User: The target is bacterial cytidine deaminase: MITEALKARELAYAPYSKFKVGAALKTKSGKIYHGCNIENAAYSMCNCAERTALFKAYSDGEREFELLSVVADTHRPTPPCGACRQVIAELCSKDMKIVLTNLKGDIQETTVNDLLPGAFSPADLK

The starting nanobody, numbered sequentially along its chain, is: QVQLQESGGGLVQPGGSLRLSCAASGDFYKIILMGWYRQAPGHQRELVAVKNRRGSTYYTESVKGRFTISRDNARKMVYLQMNSLKPEDTAVYYCNAIVYDEDEEDGSLYNYWGQGTQVTVSS

Predicted complex (target, then binder):
């Protein structure tokens, strides 16, 4: 999964920040979905690598996920931004593993629940 | 536990070749990703190449087509074949291994490093 996220990062469209992020999402059925960040001059229209991978999987009808790997060129492994954390919390199980890496060989393992404990969930609407 | 020992570094002329070796000891079968990183004086350590247990590889752009990573599970070795070497390839090269310990759910990924081997490409 880390190698898949590294490959995905190469395709990022990040002309404004020069900051490339890659993601690889593994479904419980064994399929792998890649994502990279895609920026826009209208800042609110930027799309992160994690959301790209999740939305591709959803558009294919996949609903159960096993692992998300994320890579960026950072000093320490960087967790997803707040908006991406909320999307991940909505679409992924709380115990799904997330592996965060950089290009320096550092690695951090976490879960959806640890990234956004107490996140708003669809169950809260009932 | 895994211990890593690099060898094969040295001085080479531009356009030359070197083969780096990394001998692994201990829990080699638990290694899910092996790779090579390098650090030039005054720079941060950077990824060169990685290979997972299933044979999938990734190379940083500056070495694609020139470097080849390989893994010999029977000998517990990983290699970096470096061809068409350039002065900008001069660095200390580090072997790295990521181990998955399936008996530990939290913090189950472990990161191990070799001591490094110097590669110098004279101009």
């Amino acid at each position: 999964m880390i190698t898949e996220a590294l490959k995905a990062r190469e395709l990022a469209y990040a002309p404004y920040s020069k900051f490339k992020v890659g993601a690889a999402l593994k479904t419980k059925s064994g399929k792998i979905y890649h994502g990279c960040n895609i920026e826009n001059a209208a800042y609110s229209m930027c799309n992160c690598a994690e959301r790209t991978a999740l939305f591709k999987a959803y558009s294919d009808g996949e609903r159960e996920f096993e692992l998300l790997s994320v890579v960026a060129d950072t000093h320490r492994p960087t967790p997803p931004c707040g908006a991406c954390r909320q999307v991940i919390a909505e679409l992924c199980s709380k115990d799904m593993k997330i592996v965060l890496t950089n290009l320096k060989g550092d690695i951090q393992e976490t879960t959806v629940n640890d990234l956004l404990p107490g996140a708003f969930s669809p169950a809260d609407l009932k | 536990q895994v211990q890593l020992q690099e060898s094969g570094g040295g001085l080479v002329q531009p356009g030359g070749s070197l083969r780096l070796s990394c001998a692994a000891s201990g829990d080699f079968y638990k290694i899910i990703l092996m790779g090579w990183y390098r650090q030039a004086p005054g720079h941060q350590r950077e990824l060169v190449a990685v290979k997972n247990r299933r044979g999938s590889t990734y190379y940083t752009e500056s070495v694609k087509g020139r470097f080849t990573i390989s893994r010999d599970n029977a000998r517990k070795m990983v290699y970096l074949q470096m061809n068409s070497l350039k002065p900008e390839d001069t660095a200390v090269y580090y072997c790295n291994a990521i181990v998955y310990d399936e008996d530990e759910e939290d913090g189950s990924l472990y990161n191990y490093w070799g001591q490094g081997t110097q590669v110098t490409v004279s101009s």

Advisor: All structures and binding effects here are computed predictions, not measurements.

User: Is p.Leu33Val + p.Tyr58Ser + p.Tyr100Pro + p.Leu109Ile an improvement over the starting baseline? Binder Leu33 touches target Ile2, and Tyr58 lies against target Leu6, Lys7 and Glu10, hydrogen-bonding the last. Binder Tyr100 grazes target Lys97, and Leu109 covers target Val99, Ile107 and Glu109.

Advisor: No, it's predicted to be a large step backward. No reliable binding pose emerges, and no single substitution can be blamed.

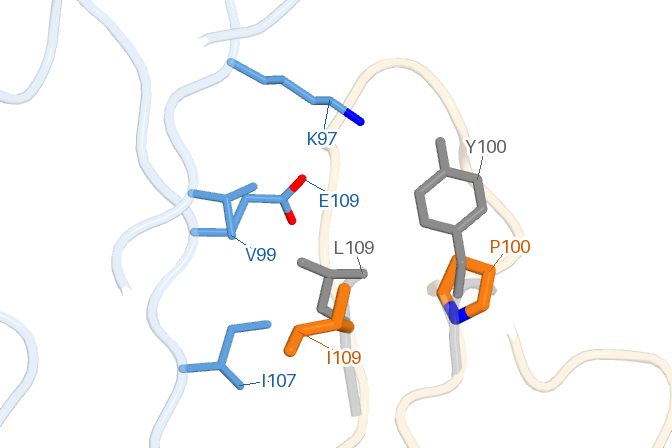
Overlaid on the baseline pose, p.Leu109Ile + p.Tyr100Pro appears with old side chains gray, new ones orange, and target Lys97, Val99, Ile107 and Glu109 blue. In every panel, a dashed line is a polar contact in that particular model; only those that persist from model to model count as bonds in the text.

User: At those same positions, does p.Leu33Arg + p.Tyr58Arg + p.Tyr100Pro + p.Leu109Ile push affinity up or down?

Advisor: Sharply down, by prediction, with no convincing complex. Both mutants carry Pro100, which might distort CDR3, but its effect isn't isolated.

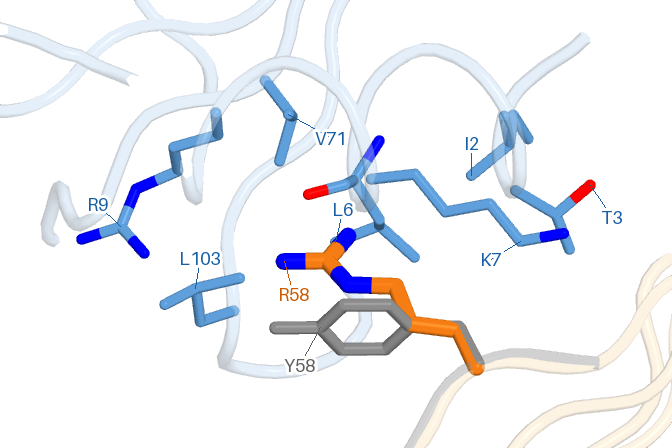
The p.Tyr58Arg substitution is overlaid on the baseline pose near target Leu6, Lys7 and Arg9.

User: In CDR2, Asn52 just brushes target Thr3. Does p.Asn52Asp compromise binding?

Advisor: No, it's a predicted improvement and becomes the baseline. Asp52 nestles against target Thr3 and hydrogen-bonds it. Carboxylates are good acceptors, which plausibly outweighs repulsion from nearby target Glu4.

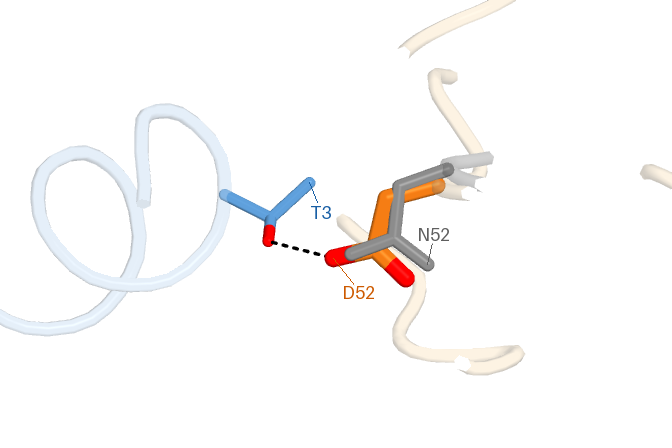
The p.Asn52Asp substitution appears beside target Thr3.

User: Would you keep or drop p.Leu33Met + p.Tyr58Arg + p.Gly107Arg + p.Leu109Tyr? Binder Leu33 and Tyr58 meet the target's first helix, Leu109 meets its strands, and Gly107's backbone hydrogen-bonds target Lys97.

Advisor: Drop it; predicted binding suffers badly. Without a dependable pose, contacts can't explain why.

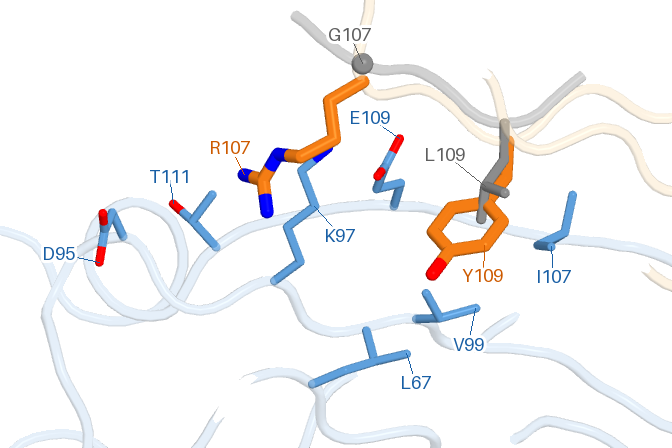
Here p.Gly107Arg + p.Leu109Tyr is superimposed on the baseline pose near target Lys97, Val99, Ile107 and Glu109.

User: Does p.Leu33Glu + p.Ser56Met + p.Ser108Asn + p.Asn111Tyr improve on the baseline? Leu33 touches target Ile2, Ser56 hydrogen-bonds target Glu4 and Lys7, and Ser108 skims target Glu109. Asn111 contacts target Ile107 and bonds to target Gly105's backbone.

Advisor: No, it's a major predicted setback, leaving the binder's placement uncertain. Putting charge against hydrophobic target Ile2 could contribute, as could losing hydrogen bonds.

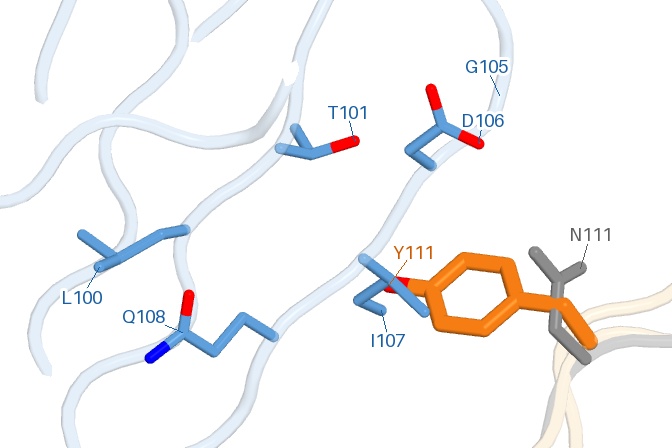
The p.Asn111Tyr substitution is laid onto the baseline pose beside target Gly105, Asp106 and Ile107.

User: In CDR3, Ile98 rests against target Ile107. Which way does p.Ile98Arg move affinity?

Advisor: Far down in the model, with no credible pose. This substitution suffices alone, probably because a long, charged side chain suits that hydrophobic contact poorly.

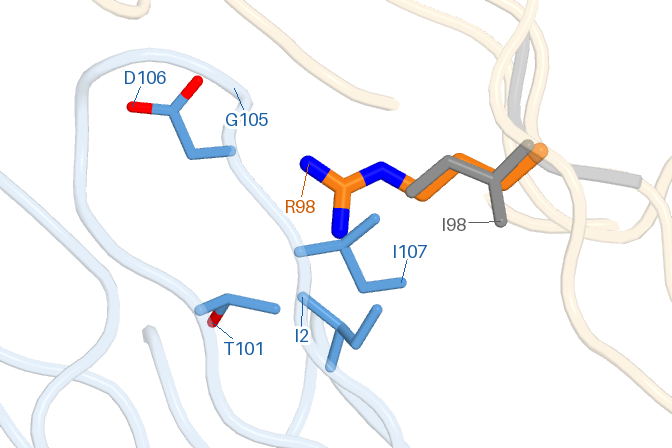
The p.Ile98Arg substitution appears with target Ile2, Gly105 and Ile107.

User: Does p.Tyr58Gln + p.Ile98Met + p.Tyr100Phe + p.Gly107Gln compromise binding? Tyr58 lies along the target helix, Ile98 meets target Ile107, and both Tyr100 and Gly107 currently hydrogen-bond target Lys97.

Advisor: Yes, severely, according to the prediction, and no clear pose forms. Removing Tyr58's ring or Tyr100's hydroxyl may matter, though neither is isolated.

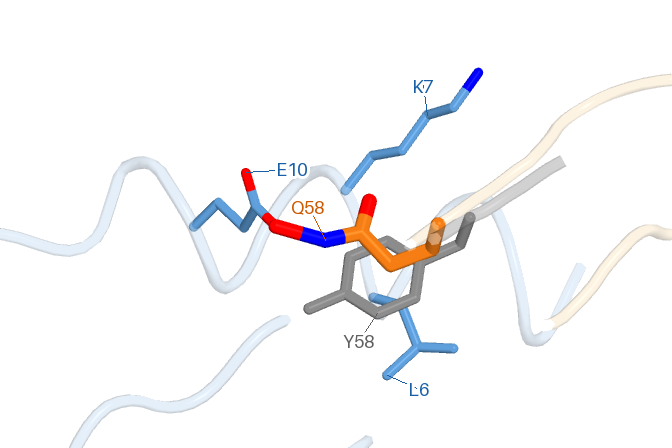
The p.Tyr58Gln substitution is shown with target Leu6, Lys7 and Glu10.

User: Would you keep p.Leu33Asn + p.Val50Thr + p.Asp52Leu + p.Gly107Ser? In order, the old residues touch target Ile2, graze target Thr3 and Leu6, hydrogen-bond target Thr3, and hydrogen-bond target Lys97.

Advisor: Drop it; modelled binding suffers greatly, with no trustworthy arrangement. Leucine's side chain cannot hydrogen-bond as Asp52 does, one possible cause among several.

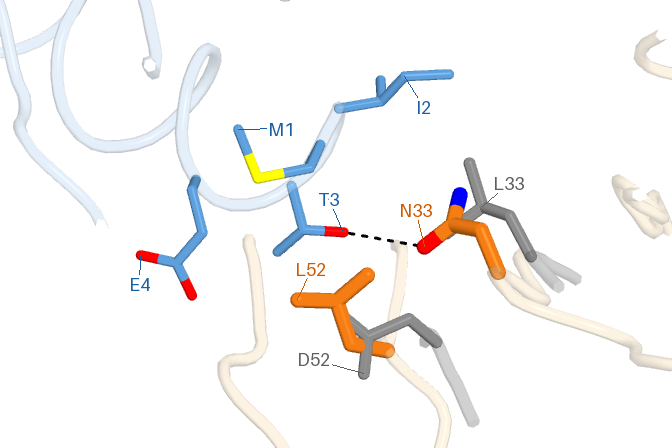
Here p.Asp52Leu + p.Leu33Asn appears with target Met1, Ile2, Thr3 and Glu4.

User: Is p.Ser56Leu an improvement? This CDR2 serine hydrogen-bonds target Glu4 and Lys7.

Advisor: No, it's predicted to be on par, so Ser56 stays. Leucine lies against target Thr3, Glu4 and Lys7. Binder Gln44 gains a hydrogen bond to target His75, while Asp52 loses its bond to target Thr3. The gains and losses seem to cancel.

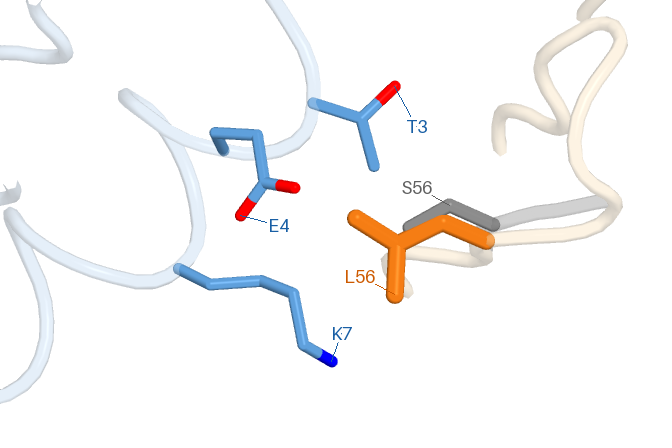
The p.Ser56Leu substitution is drawn with target Thr3, Glu4 and Lys7.

User: Does p.Arg53Glu + p.Val99Thr + p.Tyr100Arg + p.Asp106Tyr push affinity up or down? Binder Arg53 and Val99 lack steady target contacts; Tyr100 and the backbone of binder Asp106 hydrogen-bond target Lys97.

Advisor: Up, by prediction, so all four join Asp52 in the baseline. Arg100 forms a salt bridge with target Glu109, despite lying near positive target Lys97. The other three make no lasting target contact. The bridge is a plausible explanation, but this mutant can't single it out.

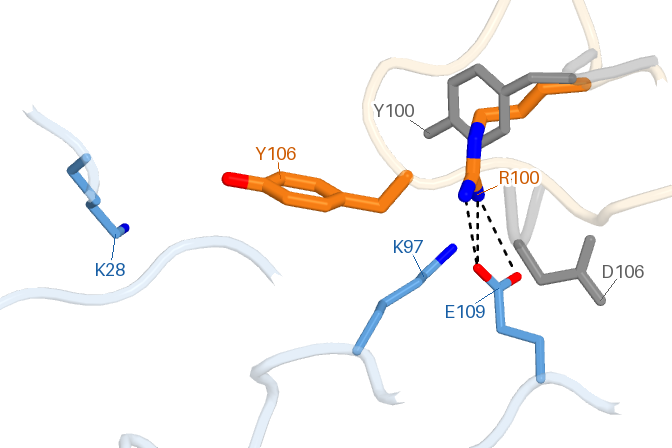
Here p.Tyr100Arg + p.Asp106Tyr appears with target Lys28, Lys97 and Glu109.

User: Does p.Asp52Ser + p.Arg54Tyr + p.Tyr58His + p.Asn111Trp compromise binding? Arg54 has a salt bridge to target Glu4, while the others hydrogen-bond target Thr3, Glu10 and Gly105, respectively.

Advisor: Yes, it's expected to compromise it heavily. No reliable pose results, perhaps because several polar contacts are disturbed together.

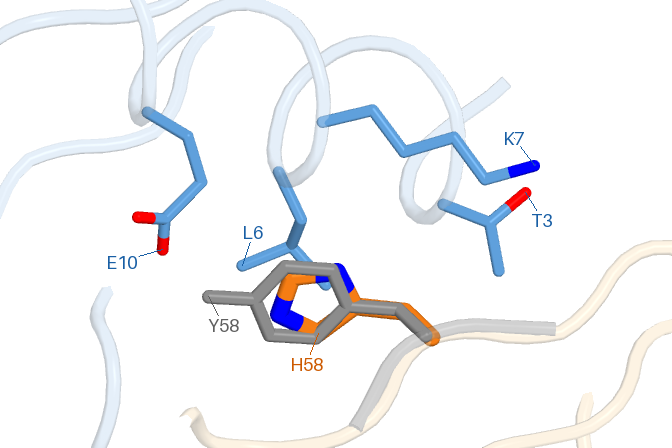
The p.Tyr58His substitution is overlaid on the baseline pose near target Leu6, Lys7 and Glu10.

User: Would you keep p.Ser56Asp, replacing the serine that bonds to target Glu4 and Lys7?

Advisor: Either way; predicted binding hardly shifts, and Ser56 remains. Aspartate loses those bonds and sits near negative target Glu4, but binder Asp52 is no longer close to that charge, which may compensate.

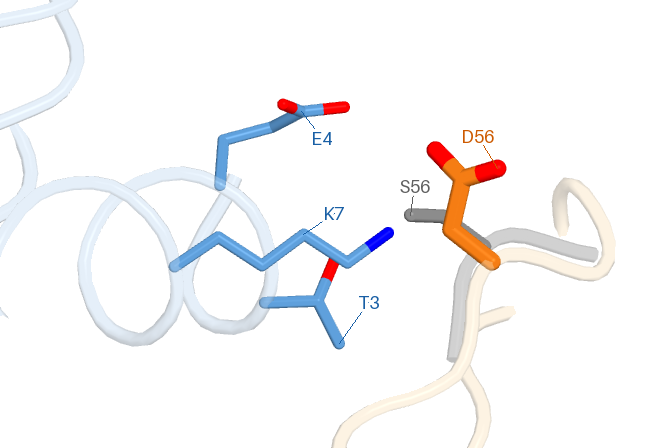
The p.Ser56Asp substitution appears with target Thr3, Glu4 and Lys7.

User: In CDR3, Tyr106 has no stable target contact. Is p.Tyr106Phe an improvement?

Advisor: No, computed binding is on par, so Tyr106 stays. Phenylalanine only brushes target Lys97, and binder Gln44 gains a hydrogen bond to target His75. The hydroxyl appears dispensable.

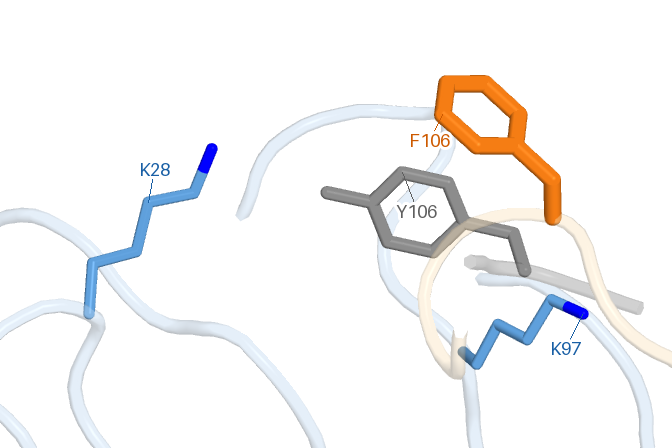
The p.Tyr106Phe substitution is shown with target Lys28 and Lys97.

User: Does p.Tyr58Asp raise or lower affinity? This CDR2 tyrosine spans target Leu6, Lys7 and Glu10, hydrogen-bonding the glutamate.

Advisor: It lowers predicted affinity, so Tyr58 stays. Aspartate retains packing only against target Leu6 and puts negative charge near target Glu10, while binder Asp52 loses its packing against target Thr3. Reduced coverage and repulsion probably both hurt.

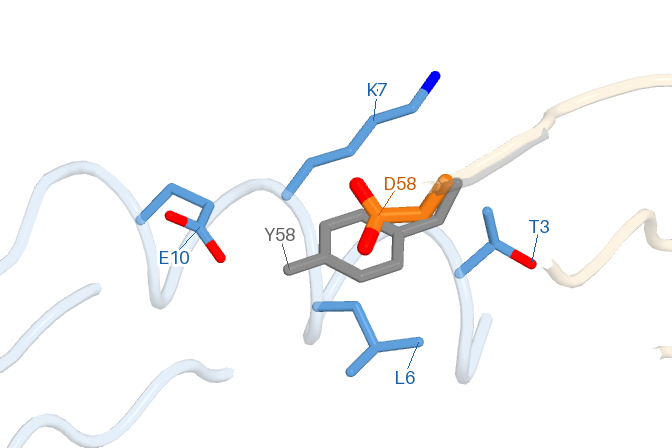
The p.Tyr58Asp substitution appears with target Thr3, Leu6, Lys7 and Glu10.

User: Does p.Ile98Tyr, replacing the isoleucine against target Ile107, compromise binding?

Advisor: No, it's predicted to match the baseline, which keeps Ile98. Tyrosine contacts target Ile107 and Ile2 and hydrogen-bonds target Gly105's backbone; binder Ser56 gains a bond to target Thr3. Unlike arginine, it seems to preserve the hydrophobic fit, though the contacts don't explain the lack of gain.

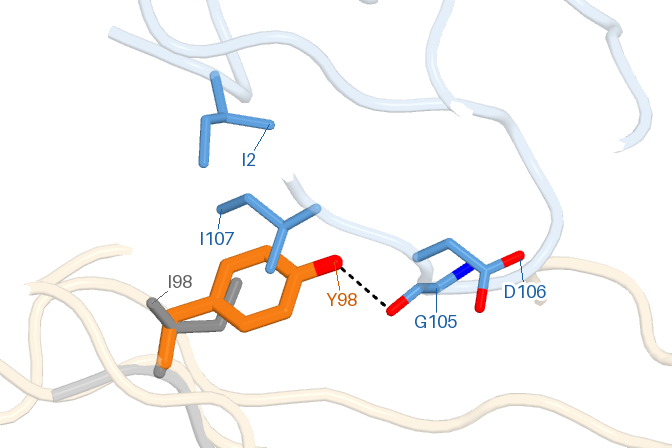
The p.Ile98Tyr substitution is drawn with target Ile2, Gly105 and Ile107.

User: Which design is best overall?

Advisor: The one carrying p.Asn52Asp + p.Arg53Glu + p.Val99Thr + p.Tyr100Arg + p.Asp106Tyr: QVQLQESGGGLVQPGGSLRLSCAASGDFYKIILMGWYRQAPGHQRELVAVKDERGSTYYTESVKGRFTISRDNARKMVYLQMNSLKPEDTAVYYCNAITRDEDEEYGSLYNYWGQGTQVTVSS

It is predicted to bind far better than the start, with moderate confidence in the interface.

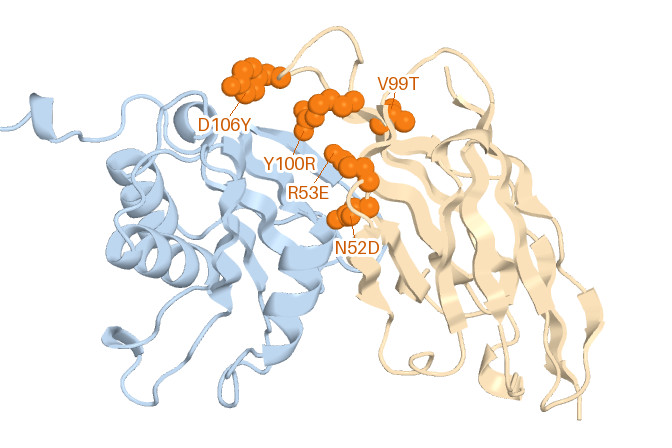
The whole final complex shows the target pale blue, the binder pale orange, and substituted side chains as orange spheres.

User: What does this target want from a binder?

Advisor: Along the target's first helix, the predictions favor a hydrogen-bond acceptor, binder Asp52, at target Thr3 and an aromatic donor, binder Tyr58, reaching target Glu10. Binder Leu33 covers target Ile2, and Arg54 pairs with target Glu4.

On the strands, they favor isoleucine or tyrosine at binder position 98, joining Leu109 and Asn111 around target Ile107, and possibly a positive residue at 100 for target Glu109. Framework Tyr37, Gln44, Arg45, Leu47 and Trp113, all unvaried, hold the target loop from Leu103 to Asp106.

Binder position 56 tolerates leucine or aspartate, and 106 tolerates phenylalanine. The predictions argue against arginine at 98, aspartate at 58, and replacing several packed interface residues at once.